# Editing a minibinder against a Corynebacterium phosphatase-domain protein

The starting design was a 77-residue minibinder set against a phosphotyrosine protein phosphatase I domain-containing protein from Corynebacterium. All structures and outcomes here were computed, and none was measured.

Target sequence: MSEVLFVSSSNMGLSRVLEGLLRQAAPGLTVLSAGISIDDDDRGLDEDARRALCEVGARCDGDPHQLTPSLADSADVVIVVGKIDVSDYIAPDVETERWEYDDPADRGIYGYSRYAELRDFFTLRVNTLAERFAA

Starting binder: SLDFSSYRIDFDSPEFRAFVEEVAGGPFLEPYLAILRRGGPRALTAFYYSVYYFLPEEEREAFSRRFLEFAERHNAQ

Co-folded model of the target and the binder:
Amino acid sequence: MSEVLFVSSSNMGLSRVLEGLLRQAAPGLTVLSAGISIDDDDRGLDEDARRALCEVGARCDGDPHQLTPSLADSADVVIVVGKIDVSDYIAPDVETERWEYDDPADRGIYGYSRYAELRDFFTLRVNTLAERFAA
Amino acid sequence: SLDFSSYRIDFDSPEFRAFVEEVAGGPFLEPYLAILRRGGPRALTAFYYSVYYFLPEEEREAFSRRFLEFAERHNAQ
């Protein structure tokens, strides 16, 4: 069974949205997410991210997880979201993709609206990725 | 950084459907239209960036001009 790992900074929002979307689109995949700079006090999922997922019938339960080399090594592909530096965590032989995006916050769009735009933006990429594993 | 949230585009028009098929391709036309119908102007910005980041870097400026020209021409406002 193939495993996909999404990586973001906090693992409270965007990587969790992507995890929920891909799990919905490809229920036969193992889908995980992690962050490089998690807060030990963070629990659950950003409420606005949760709302954006719920709106399309998706979910992402559980708490944030710290990215480790062991976690990255176990994945068949690691998807690094945005421009974060993951070089301390991901060996060169690990299949890795970088998914760039325009952050709606740079246009003054925050909260639920920010996550809804990001959800819609990433849907194409998630569906394309799901198709790669459906063979 | 472009934002299309102030634009009002008829997502059911033949012109828009043709444009989506041109820039995103036929197999993804209906999934994109479904997202746009649900999300409205917010989803239009998401759609724009979806194509933008799939394109080779050297094609992005031309795509941005084409998208903006289409949006301006078809904005019902």

The binder's second and third helices lay along a helical stretch of the target. From helix 2, Y32, I35 and R38 reached target L124, T123 and D120. From helix 3, R42, T45 and A46 gathered around target E117, while Y49, S50 and Y53 met target F121. Near the binder's N-terminus, S1 hydrogen-bonded to target D102 and D3 touched target R107.

Each step edited the template, meaning the best design so far, and was judged against it.

## Step 1: A46Y

Binder A46 nestled against target E117, D120 and F121. With tyrosine there, the design ranked far lower. No reliable pose emerged, suggesting that the ring was too large for this central position.

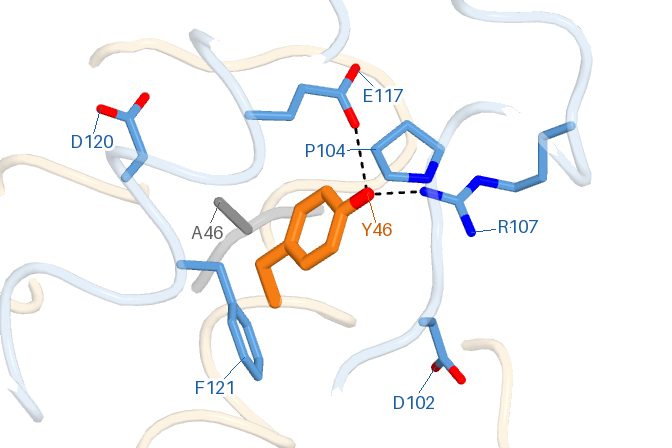
A46Y near target E117, D120 and F121, with the old side chain gray, the new one orange and target residues blue. These views use one predicted model apiece and draw its polar contacts as dashes; the text follows the consensus of the predictions, so the two can differ.

## Step 2: F54L

F54, in binder helix 3, only grazed target R125. The predicted effect was positive, and the variant became the template. Leucine made equally little contact, and binder D3 now lay near the like-charged target E117, so the contacts do not explain the gain.

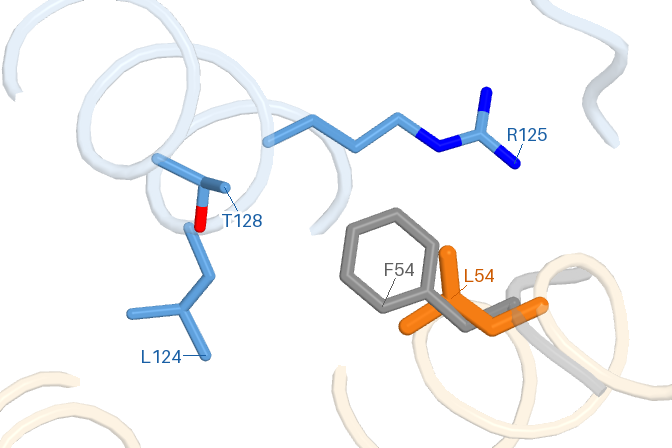
F54L beside target L124, R125 and T128.

## Step 3: R38M

Binder R38 touched target V56 and formed a salt bridge with D120, despite lying near the positive R119. Methionine gave a poorer predicted binder. It kept the V56 contact but lost the bridge, which was probably worth more than relief from the repulsion.

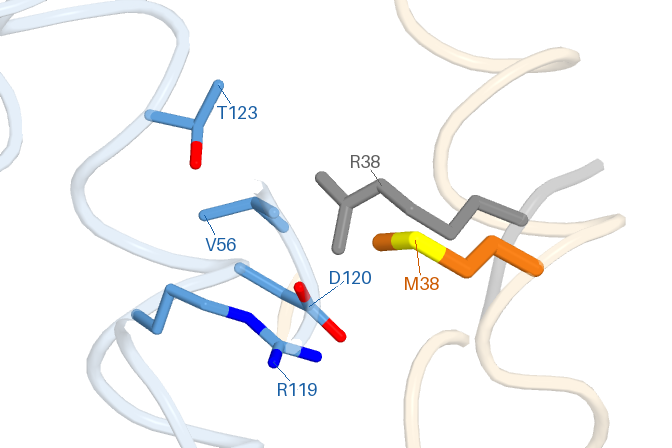
R38M with target V56, R119 and D120.

## Step 4: I9L+F28V

Binder I9, in a loop, had no lasting target contact, and F28 in helix 2 brushed target T128. The pair ranked higher and was carried forward. L9 stayed off the interface, while V28 settled against target L124. That hydrophobic contact may have helped, though neither edit was tested alone.

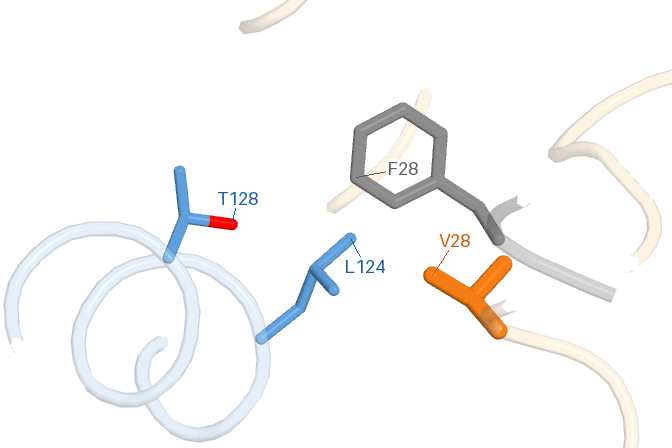
F28V near target L124 and T128.

## Step 5: R42L

In this template, R42 of binder helix 3 rested on target I109. Leucine had a strongly negative predicted effect. It touched target I109, S113 and E117, but binder D3 lost its salt bridge to target R107. A hydrocarbon side chain may be a poor neighbor for the charged E117.

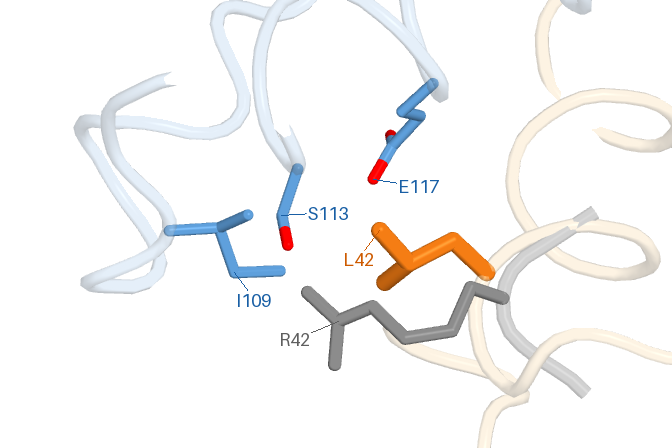
R42L among target I109, S113 and E117.

## Step 6: V28F+Y32F

Binder V28 and Y32 both lay against target L124. The variant ranked lower. F32 kept its contact, but F28 hardly reached the leucine. Looser packing or the missing tyrosine hydroxyl could have been responsible.

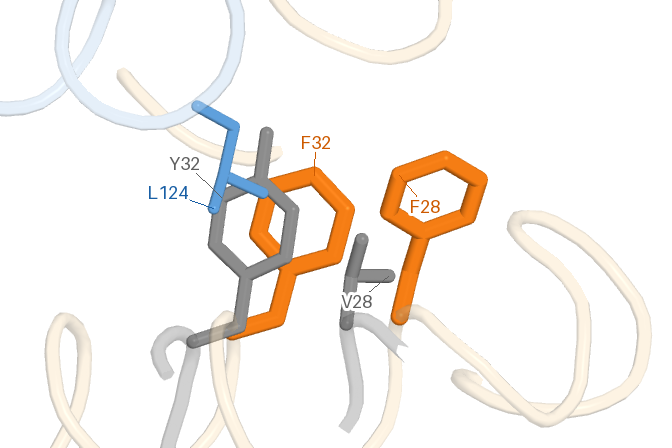
V28F+Y32F around target L124.

## Step 7: L9I+I35L

Binder L9 made no consistent target contact, whereas I35 sat on target D120 and T123. The result was a much poorer predicted binder. I9 remained off the interface and L35 kept the same partners, so the contacts offer no explanation. Side-chain shape may have mattered at either position.

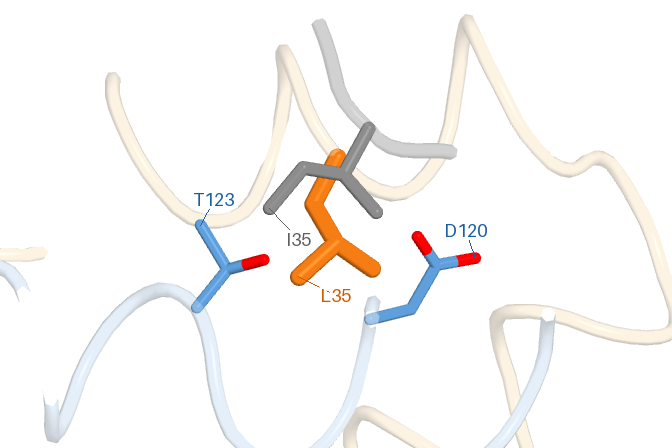
I35L against target D120 and T123.

## Step 8: L2F+I35E

L2, in the binder's opening loop, skimmed target R107, and I35 lay on target D120 and T123. This pair ranked far lower and could not be placed with confidence. Glutamate beside D120 would plausibly be repelled, although a role for L2F cannot be excluded.

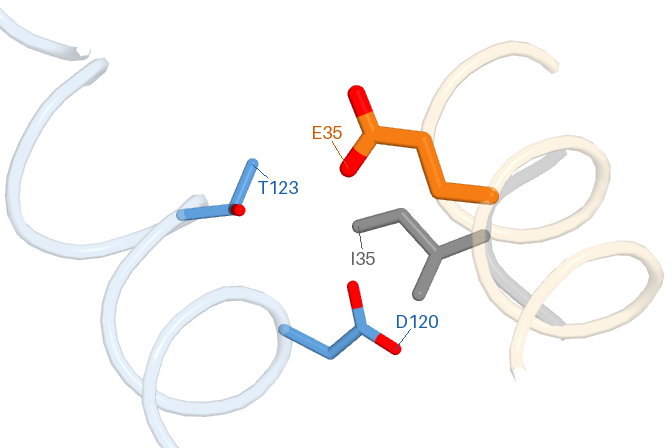
I35E laid onto the earlier design's pose, beside target D120 and T123.

## Step 9: Y32W

Binder Y32 leaned on target L124. Tryptophan made a better predicted binder, which became the template. W32 kept that contact, binder P31 and I35 joined it on L124, and R42 reached target S113. The larger ring probably drew together a fuller hydrophobic cluster around the leucine.

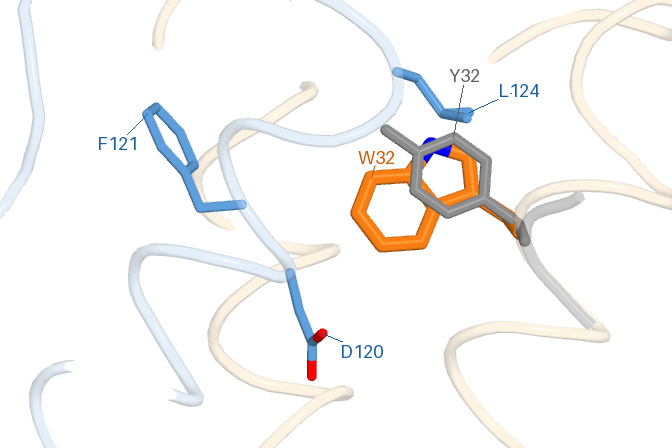
Y32W near target D120, F121 and L124.

## Step 10: I35T+A46L

Binder I35 now spanned target D120, T123 and L124, and A46 touched target E117, D120 and F121. The predicted effect was strongly negative. T35 kept only D120, and L46 only E117. The binder shifted toward target N127 and E131, losing its N-terminal bonds to D102 and R107. Crowding at 46, thinner packing at 35, or both may have displaced it.

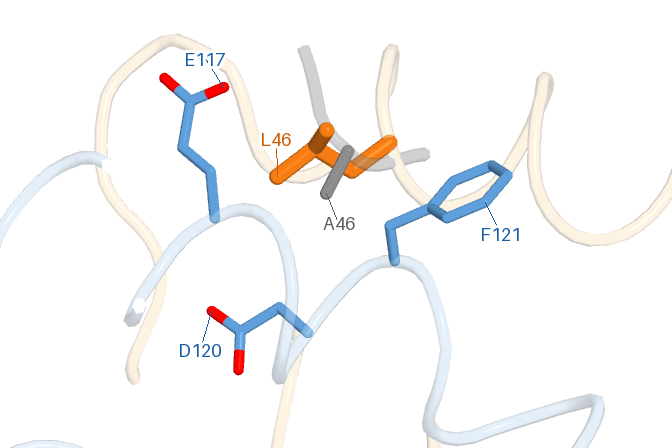
A46L with target E117, D120 and F121.

## Step 11: L2F+R38F

Binder L2 lightly touched target R107, while R38 met target V56 and paired with D120. The design ranked lower. F2 remained marginal, and F38 lay against target E55 instead. Loss of the salt bridge is a likely contributor, as with R38M.

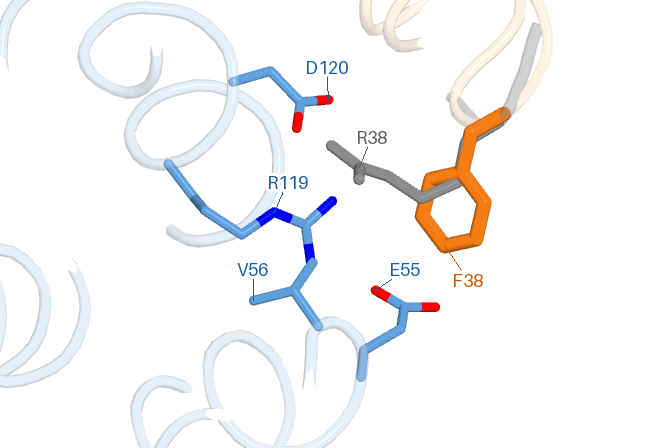
R38F near target E55, V56, R119 and D120.

## Step 12: R60H

R60, in binder helix 4, had no persistent contact with the target. The ranking barely moved, and the template was kept. Histidine also stayed clear, as might be expected outside the interface.

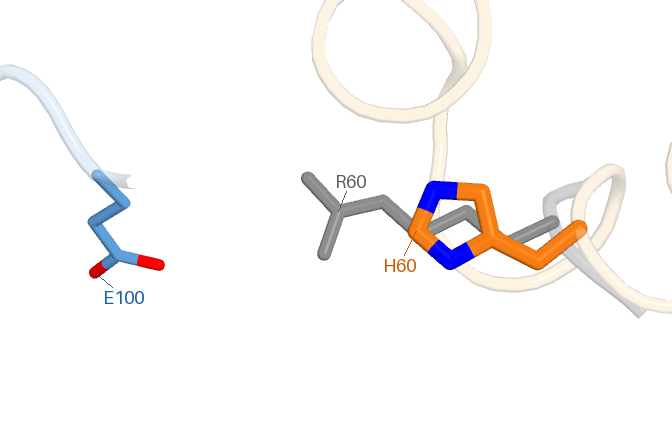
R60H shown with target E100.

## Step 13: A43K

A43, in binder helix 3, only just reached target D120. Lysine produced a far poorer predicted binder, with no dependable pose. Although it might have paired with D120, it may have lacked room or been repelled by target R119.

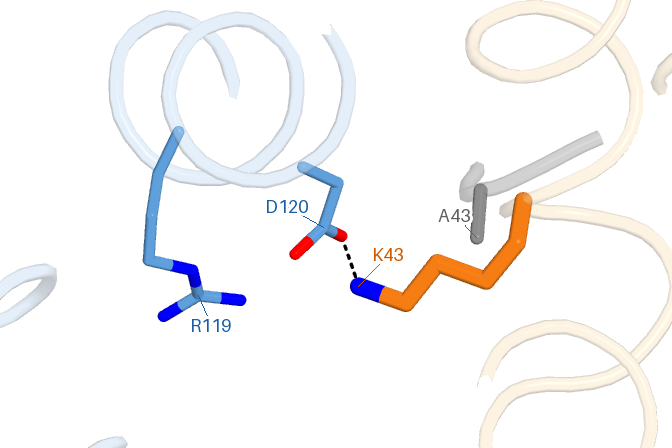
A43K beside target R119 and D120.

## Step 14: R42N

Binder R42 now lay across target S113, A116 and E117, near R119. The predicted effect was about neutral, so the template stood. N42 hydrogen-bonded to E117, and binder P41 settled on target Y112, S113 and A116. Together with R42L, this suggests that polarity mattered more here than positive charge.

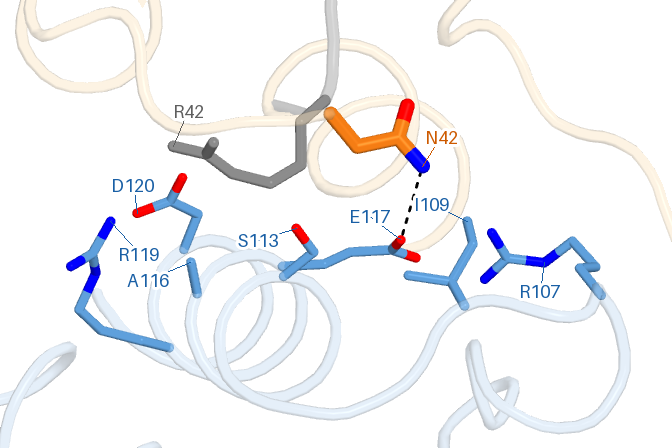
R42N among target S113, A116, E117 and R119.

## Step 15: A46K

Binder A46 still sat close against target E117, D120 and F121. The lysine variant ranked far lower, and its placement was uncertain. Even a charge complementary to both acids did not help, which points to size as the limit, as with tyrosine and leucine.

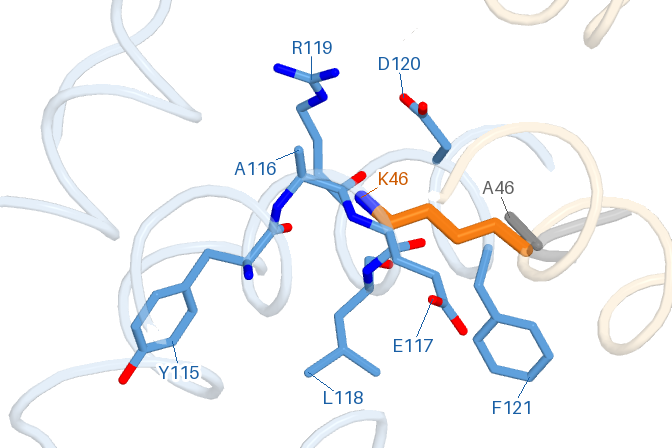
A46K laid onto the earlier design's pose, near target E117, D120 and F121.

## Step 16: L2P+R38E

Binder L2 grazed target R107, and R38 touched target V56 and bridged to D120. The predicted effect was negative. P2 stayed peripheral, E38 held no stable contact, and binder R42 left target S113. Putting an acid near D120 probably hurt, though the proline may have contributed.

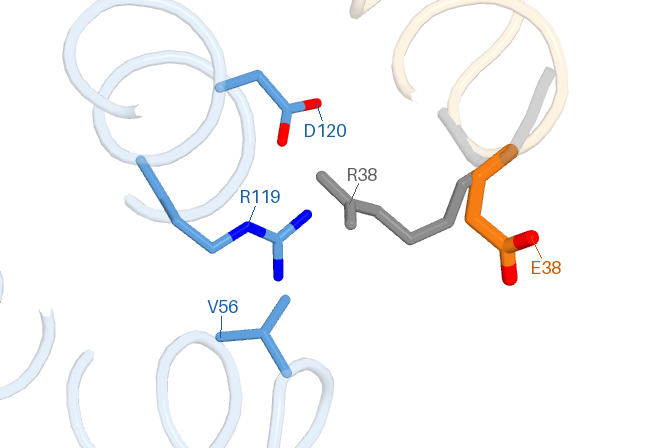
R38E with target V56, R119 and D120.

## Step 17: W32F

Binder W32 belonged to the cluster on target L124. Phenylalanine gave a much poorer predicted binder. F32 still touched L124, and binder S50 gained a hydrogen bond to the backbone of target F121, but P31 and I35 lost L124. The smaller ring apparently could not sustain the cluster.

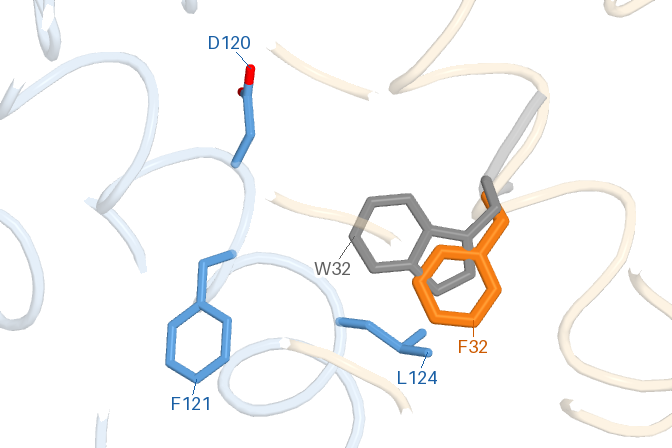
W32F near target D120, F121 and L124.

## Step 18: I35T+S50L

Binder I35 covered target D120, T123 and L124, and S50 in helix 3 abutted target F121. The pair ranked far lower and yielded no trustworthy pose. Threonine may have covered too little, or leucine may have crowded F121, but their effects could not be separated.

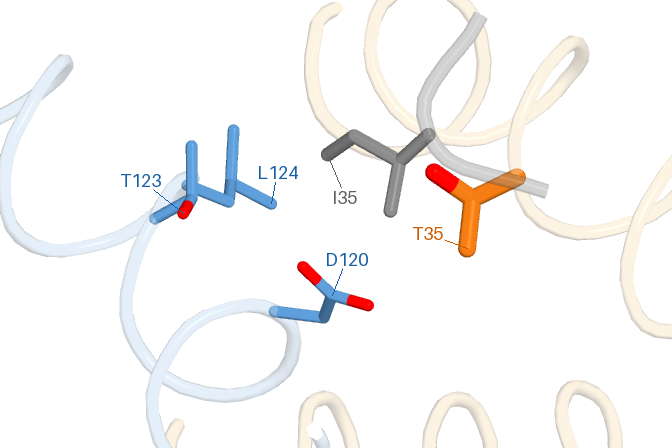
I35T beside target D120, T123 and L124.

## The resulting design

The best design was the template from step 9, carrying I9L+F28V+Y32W+F54L. It ranked far higher than the start, and its interface was predicted with confidence.

Final binder: SLDFSSYRLDFDSPEFRAFVEEVAGGPVLEPWLAILRRGGPRALTAFYYSVYYLLPEEEREAFSRRFLEFAERHNAQ

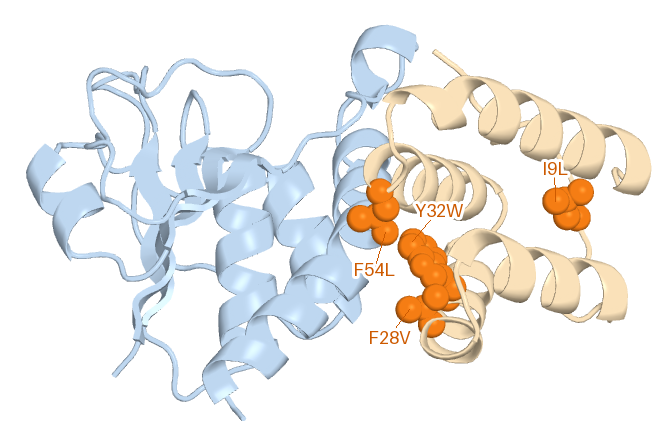
The final complex, with the target pale blue, the binder pale orange and side chains that differ from the start as orange spheres.

## What this target wants from a binder

The predictions favored a hydrophobic cluster on target L124, made of binder V28, P31, W32 and I35. Tryptophan outranked both smaller aromatics at 32. Isoleucine appeared best kept at 35, although every replacement there came with a second edit.

Along the target's acidic patch, the predictions favored arginine at binder 38 to pair with D120, and a polar residue at 42, either arginine or asparagine, to face E117. Binder Y49 and Y53 covered target D102 and F121, while S1 and D3 bonded to target D102 and R107, but these positions were never varied.

The predictions favored alanine at binder 43 and 46, and possibly a small residue at 50. They argued against bulk at these positions, leucine at 42, giving up the arginine at 38, and placing acids beside target D120.